Q: The target is a tetracyclin repressor-like C-terminal domain-containing protein: MTRTPPPGATAPGDTTGWMDRDNATHRWLHQNGPHVQPDPRLRLERLRKNLIRAAMEGPGRTRTLRVILYTLTTSQGDPETDFTRLRAYAQDAFQIKREIHDTASRPDRAPAPQHRNGWLAARLLMRQGAADGVIAISRHVISPDDALYERELLWIGDHFAFIDLIIPESR

The starting minibinder is: HLSEDIEDLIDELVDERLEFSENVDDSDDEGQSALADIFDLMEAVLDNPDDEDADEELESIFEMIRELKEELEKEKEEQ

Computed backbone of the complex, before any changes:
């Protein structure tokens, strides 16, 4: 198992997994289309990881970072399954401040983050400084829409907090 | 000046607002507006961390939530 790259540490193409989107940028330079930004999934993954790095390496940091475990389930789903996975992910690296979930009435689509009272509570705790970040299984728990997801990521970064994902955006 | 008591009160208000939200239908425009107003008031307290009246402001929000929960319960019983 340790011979296999751990999730999120190295992508196919090794350390250049998110750089595969930078390689897509090189291909973009040879296309005749208008100038296109790099792949948004790689850009968002890079932005998110930079926020985590800033929190981990900040000056004077001597305490374990405090996190919220967040999930979104259907009314038929059991959030405990997600929290078991999130706890296992967080237990050696973070102090768990709170477990928060939202319930979606429709299994095939998540409500927008601004319409989820649990997500808003997580944001308030990060704004207050009571939590340093939030952990979710994937970006889709927050939003499958790139613009909405980026808005939340930037908002959290503006409050000196981070998002961590078990499954990174490039997957 | 956020003391431990203020942080505890904010934590309690987060829980109280979440509990209230579970009783407000998505289609209840008045209830959803009240949730948004409560959130805005909580953010306003956090915007002024040096406010000597922060505990009184948070307690007022707590009472607001309590009153709204009582009104919702009365409306459900009258249905």
């Amino acid at each position: 198992m340790t011979r296999t790259p751990p999730p999120g540490a190295t992508a196919p193409g090794d350390t250049t997994g998110w750089m595969d989107r930078d390689n897509a940028t090189h291909r973009w330079l040879h296309q005749n289309g208008p100038h296109v930004q790099p792949d948004p999934r790689l850009r968002l993954e890079r932005l998110r990881k930079n926020l985590i790095r800033a929190a981990m390496e900040g000056p004077g940091r001597t305490r374990t970072l405090r996190v919220i475990l967040y999930t979104l389930t259907t009314s038929q789903g059991d959030p405990e399954t997600d929290f078991t996975r999130l706890r296992a992910y967080a237990q050696d690296a973070f102090q768990i401040k709170r477990e928060i979930h939202d319930t979606a009435s429709r299994p095939d689509r998540a409500p927008a983050p601004q319409h989820r009272n649990g997500w808003l509570a997580a944001r308030l705790l990060m704004r207050q400084g009571a939590a340093d970040g939030v952990i979710a299984i994937s970006r889709h728990v927050i939003s499958p829409d790139d613009a909405l997801y980026e808005r939340e990521l930037l908002w959290i970064g503006d409050h000196f907090a981070f998002i961590d994902l078990i499954i990174p955006e490039s997957r | 000046h956020l003391s431990e008591d203020i942080e505890d009160l904010i934590d309690e208000l987060v829980d109280e607002r979440l509990e209230f939200s579970e009783n407000v239908d998505d289609s209840d425009d008045e209830g959803q507006s009240a949730l948004a107003d409560i959130f805005d008031l909580m953010e306003a307290v956090l915007d002024n961390p040096d406010d000597e009246d922060a505990d009184e402001e948070l307690e007022s929000i707590f009472e607001m939530i309590r009153e709204l929960k009582e009104e919702l319960e009365k409306e459900k019983e009258e249905q």

Where do they meet?

A: Mainly along a target helix, where L120, A121 and L124 offer a nonpolar surface between polar N117 at one end and R127 and Q128 at the other. The binder lays its first two helices there, and acidic side chains on the first reach the target's K97, in a loop, and R98, in a strand. All structures and effects here come from comparing computed predictions, and none is measured.

Q: The starting design is the first template. Binder I10, in the first helix, rests against target Q128. Is I10F an upgrade?

A: Yes, a large predicted upgrade. F10 keeps Q128 and also reaches target L124, though binder D11 loses its salt bridge to R98. The broad ring probably covers nonpolar surface that isoleucine leaves open. I10F enters the template.

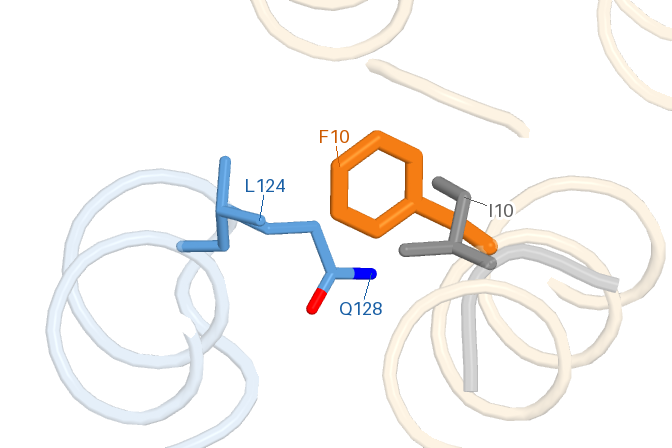
I10F beside target L124 and Q128, with the old side chain gray, the new one orange and target residues blue. Here and below, any dashes link polar atoms that lie close in one sampled model; the text goes by what most predictions agree on, which may be fewer bonds.

Q: Binder L2, in a loop, grazes target Q128. In the first helix, V14 sits against A121, L124 and L125, and L18 against N117. Does L2M+V14I+L18F give the target a stronger partner?

A: No, a much weaker one in the prediction. M2 and I14 keep the same neighbors, F18 adds target I100 and G118, and the D11 bridge to R98 returns. Added contacts evidently need not mean a better fit. Crowding is possible, but no single change can be blamed.

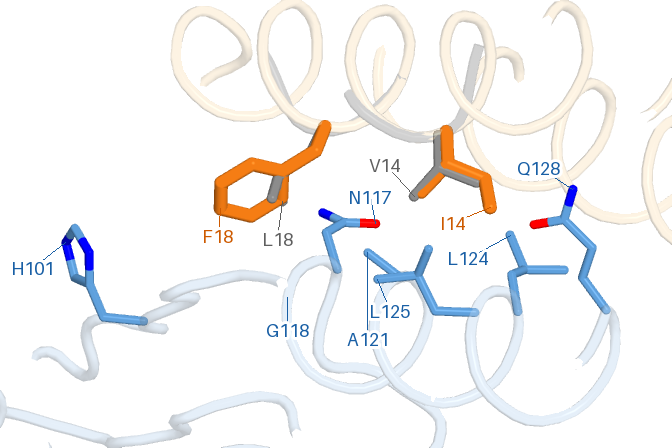
L18F and V14I among target N117, G118, A121, L124 and L125.

Q: Binder L35, in the second helix, only brushes target N117. Say what L35H does to the interaction.

A: It is predicted to loosen it greatly, and the binder has no reliable placement. So faint a contact does not explain that. Leucine may support the binder's own helix packing, which a polar ring could disturb.

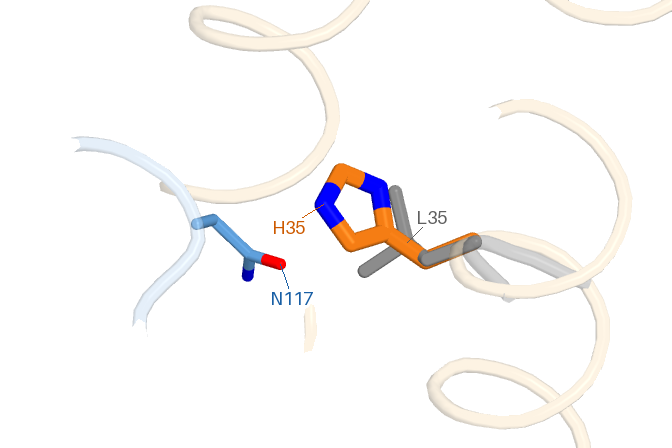
L35H near target N117.

Q: Binder R17, in the first helix, hydrogen-bonds to target N117. Does R17S leave binding unchanged?

A: No, predicted binding goes down. Serine, probably too short, makes no lasting target contact. Binder V14 loses A121 and L124, and L18 shifts from N117 to A121. New hydrogen bonds from binder Q32 to N117 and D26 to S105, in a target loop, do not compensate.

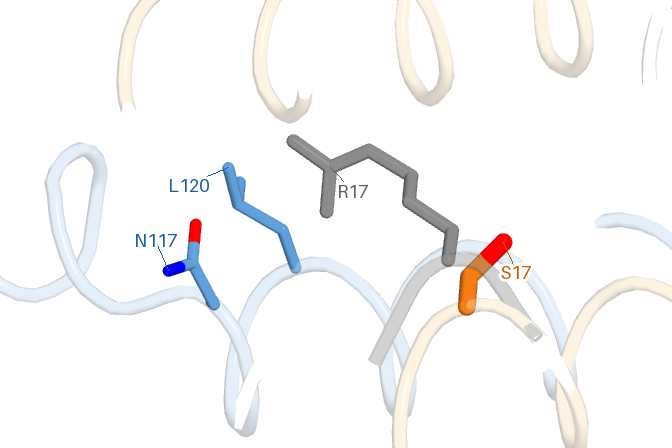
R17S near target N117 and L120.

Q: In the binder's first helix, E7 lies against target Q128 and D11 pairs with K97. In the second, F39 covers L120 and L124. Would E7K+D11E+F39H be expected to raise or lower binding?

A: Raise it, most likely. K7 makes a backbone hydrogen bond with Q128, while E11 bridges both K97 and R98 and touches the target loop residue A130. H39 keeps the same leucines, and binder D26 bonds to S105. Glutamate's extra reach plausibly helps, though the credit cannot be divided. All three changes join the template.

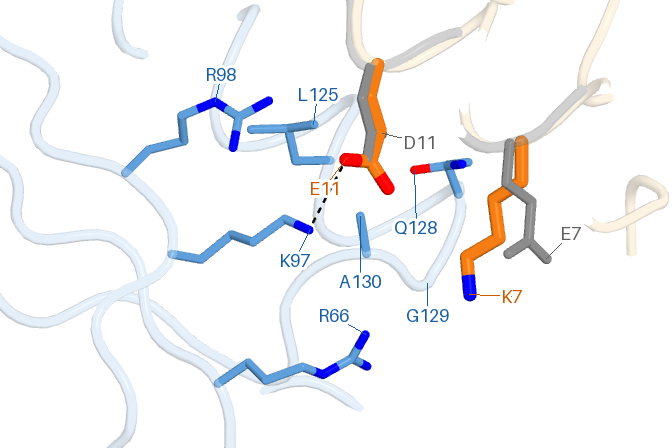
D11E and E7K with target K97, R98, Q128 and A130.

Q: Binder I6, in the first helix, and A36, in the second, have no regular target contact. M42, also in the second, meets L124. Is I6N+A36R+M42L an upgrade?

A: No, more of a predicted sidegrade. N6 stays unengaged, R36 hydrogen-bonds to the backbone of target Q114, and L42 still meets L124, while binder K7 loses its bond to Q128. Leucine seems an adequate nonpolar substitute, although gains and losses could be cancelling. The template stays.

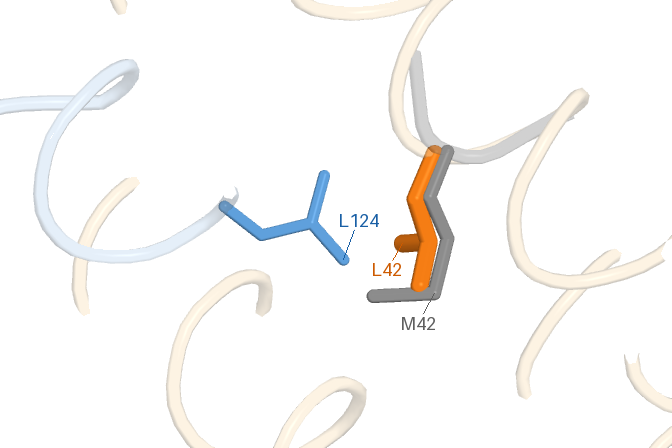
M42L beside target L124.

Q: Binder F10 lies across target L124 and Q128. Does F10N give the target a stronger partner than the template?

A: No, a far weaker one is predicted. N10 touches Q128 and hydrogen-bonds to it, but loses L124. With this change isolated, the likely lesson is that a hydrogen bond cannot replace the ring's nonpolar coverage.

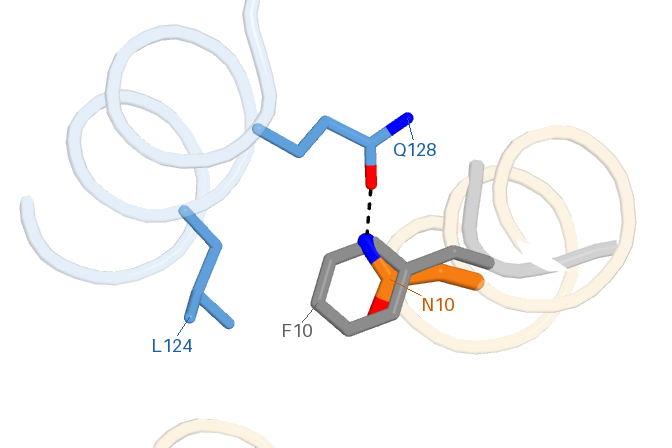
F10N with target L124 and Q128.

Q: Binder D15, in the first helix, forms a salt bridge with target R98. In the second, L46 leans on R127 and Q128, and D47 bridges to R127. Say what D15W+L46G+D47Y does to the interaction.

A: It loosens the modelled interaction sharply, leaving no dependable bound arrangement. The changes remove acidic partners for the target's arginines and put flexible glycine into a helix. Any of these could contribute.

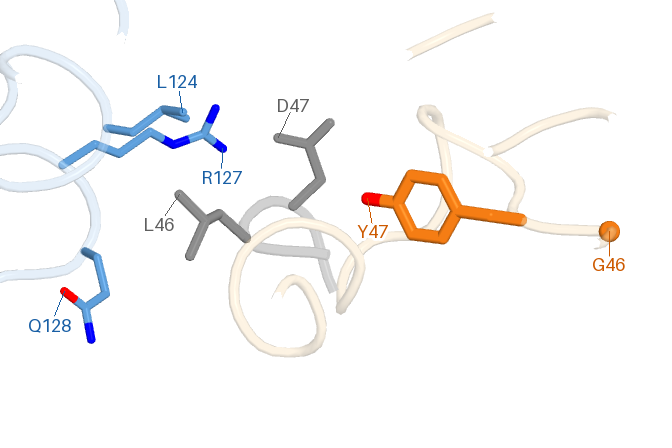
L46G and D47Y, overlaid on the earlier design's pose, near target L124, R127 and Q128.

Q: Binder F10 meets target L124 and Q128, D15 pairs with R98, and L18 now touches N117 and the strand residue I100. Does F10M+D15E+L18M leave binding unchanged?

A: No, computed binding falls a long way. M10 keeps only Q128, E15 preserves the bridge, and M18 keeps I100 but trades N117 for A121. Binder R17 also settles against N117. Losing L124 echoes F10N and is a plausible cause, though it is not isolated here.

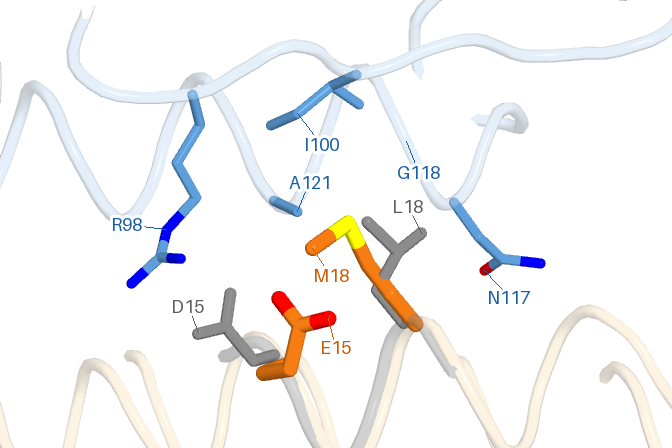
L18M and D15E with target R98, I100, N117 and A121.

Q: Binder E11 engages target K97, R98 and A130, and L18 meets I100 and N117. E43, in the second helix, skims R123, L124 and R127. Would E11D+L18F+E43K be expected to raise or lower binding?

A: Lower it greatly, most likely, and the binder's position becomes uncertain. Aspartate shortens the acid's reach, the ring adds bulk, and lysine brings positive charge near the target's arginines. Each is a possible cost.

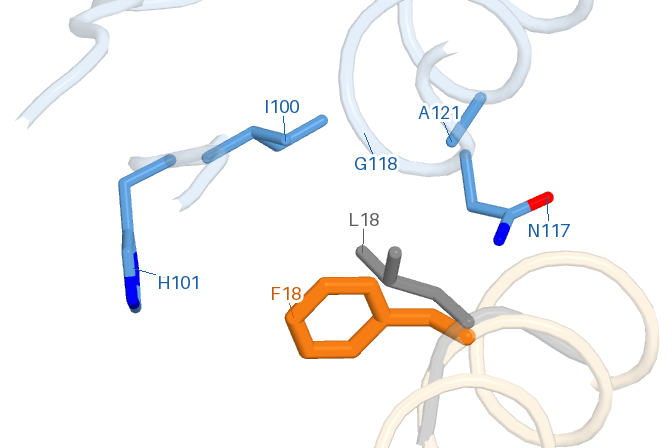
L18F, overlaid on the earlier design's pose, near target I100, N117, G118 and A121.

Q: Binder L2 now makes no consistent target contact. V14 sits against A121, L124 and L125, and L46 against R127 and Q128. Is L2F+V14I+L46H an upgrade?

A: No, a predicted downgrade. F2 stays unengaged, and I14 and H46 keep the same neighbors. Binder Q32 gains a hydrogen bond to N117 and E43 a bridge to R123, while L18 loses N117. These contacts give no clear cause. Both combinations containing V14I fare worse, hinting at limited room there.

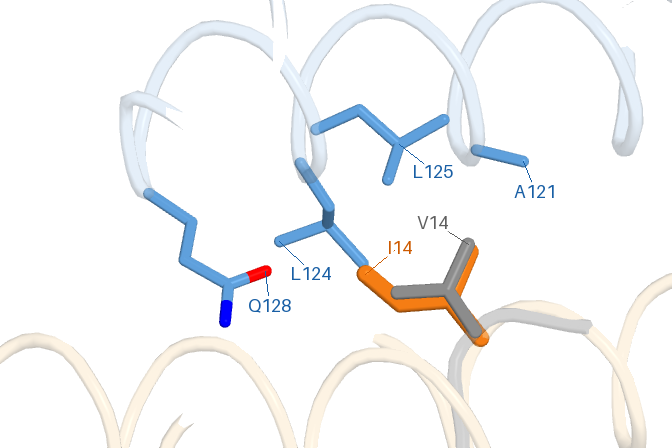
V14I among target A121, L124, L125 and Q128.

Q: Binder R17 hydrogen-bonds to target N117, D26 reaches from a loop to bond with S105, and H39 covers L120 and L124. Does R17Y+D26N+H39E give the target a stronger partner?

A: No, a much weaker one by prediction. Y17 and N26 preserve the hydrogen bonds, and Y17 also lies against N117. However, E39 keeps only L120, binder V14 loses L124, and L18 loses N117. Poorer coverage of L124, with an acid beside this nonpolar patch, may be responsible.

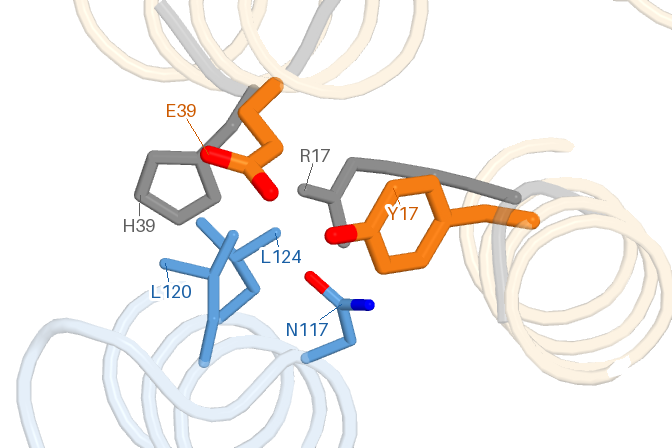
R17Y and H39E with target N117, L120 and L124.

Q: Binder D55, in the third helix, has no stable contact with the target. Say what D55E does to the interaction.

A: Nothing notable; the predicted interaction holds. E55 also stays clear of the target, so little effect is expected from exchanging one acid for another. The template keeps D55.

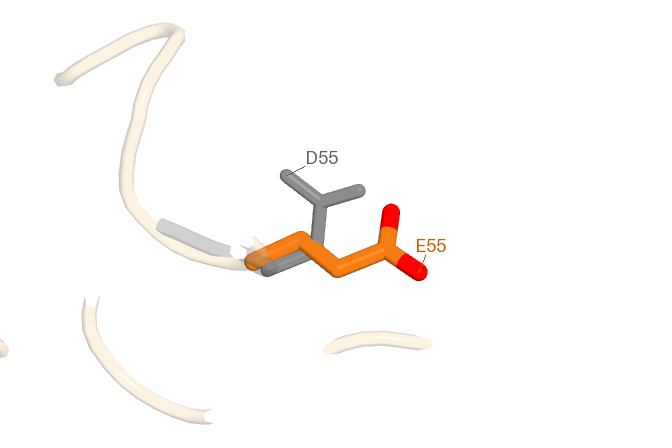
D55E, with no target residue close enough to be drawn.

Q: Binder F10 meets target L124 and Q128, E11 engages K97, R98 and A130, and H39 covers L120 and L124. Does F10N+E11N+H39G leave binding unchanged?

A: No, predicted binding drops steeply, with no trustworthy placement. F10N is already costly alone. Removing the charge at 11 and the ring at 39 probably compounds the loss.

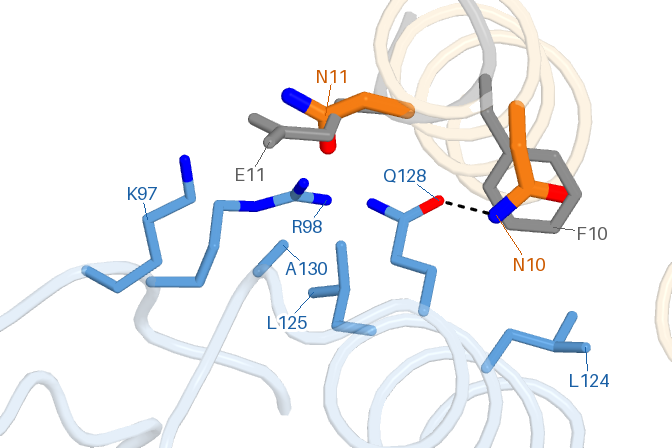
E11N and F10N near target K97, R98, L124 and Q128.

Q: Binder H1, in the opening loop, grazes target Q128. Q32 and L35, in the second helix, lightly touch N117. Would H1K+Q32T+L35P be expected to raise or lower binding?

A: Lower it by a wide margin, most likely, and no convincing complex emerges. The light contacts explain little. Proline tends to break helices, so this result and L35H both fit a structural role for L35, though the other changes may matter.

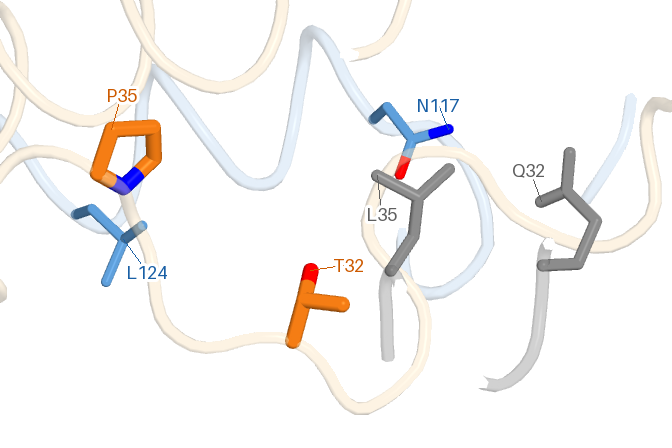
L35P and Q32T, overlaid on the earlier design's pose, near target N117 and L124.

Q: Binder K7 has a backbone hydrogen bond with target Q128, F10 meets L124 and Q128, and D15 pairs with R98. Is K7R+F10Y+D15F an upgrade?

A: No, a large predicted downgrade, with the binding arrangement unresolved. Phenylalanine cannot form the R98 salt bridge, and tyrosine's hydroxyl may sit poorly near L124. This combination cannot show whether Y10 alone would be tolerated.

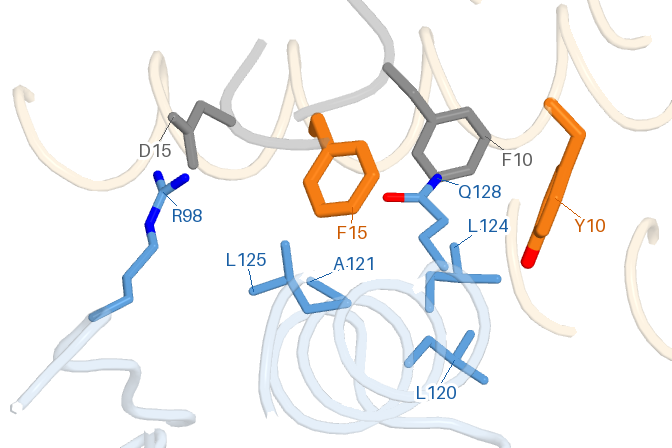
D15F and F10Y near target R98, L124 and Q128.

Q: Binder L18 rests against target I100 and N117. Does L18T give the target a stronger partner than the template?

A: No, a weaker one is predicted. T18 loses both and just brushes A121, and a new hydrogen bond from binder Q32 to N117 does not make up for it. Threonine is probably too short and polar to fill leucine's place.

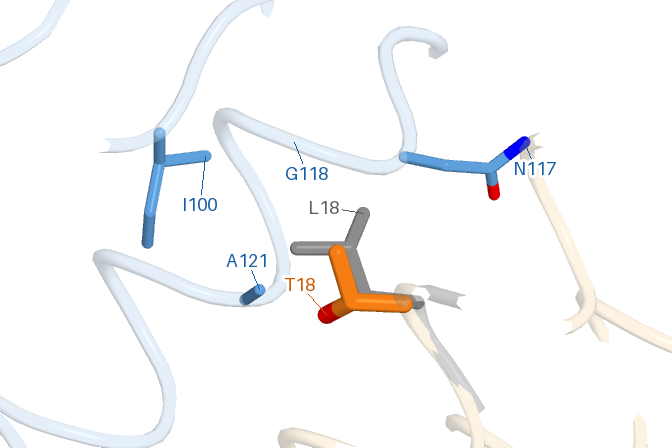
L18T with target I100, N117, G118 and A121.

Q: Which design is best overall?

A: The template carrying E7K+I10F+D11E+F39H. It is predicted to bind far better than the start, with a confidently modelled interface.

Its sequence is: HLSEDIKDLFEELVDERLEFSENVDDSDDEGQSALADIHDLMEAVLDNPDDEDADEELESIFEMIRELKEELEKEKEEQ

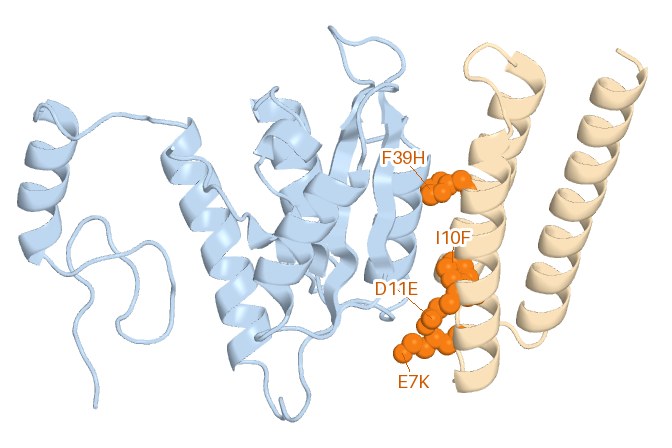
The final complex, with the target pale blue, the binder pale orange and side chains that differ from the start as orange spheres.

Q: What does this target want from a binder?

A: The predictions favor nonpolar coverage of the target helix around L124. Phenylalanine at binder position 10 has the clearest support, joined by compact V14, a ring at 39, and methionine or perhaps leucine at 42. Leucine suits position 18, between target I100 and N117, and L46 lies against R127 and Q128.

Around that patch, the favored design has acids at binder 11, 15 and 47, facing target K97, R98 and R127, and the long side chain of R17 bonding to N117. K7 and D26 add hydrogen bonds of less certain value.

The predictions argue against small polar residues at 10, 17 and 18, and against disturbing L35 despite its slight target contact. More tentatively, because the evidence comes from combined changes, they discourage extra bulk at 14 or 18, removing those acids, and placing glycine or proline in the contacting helices.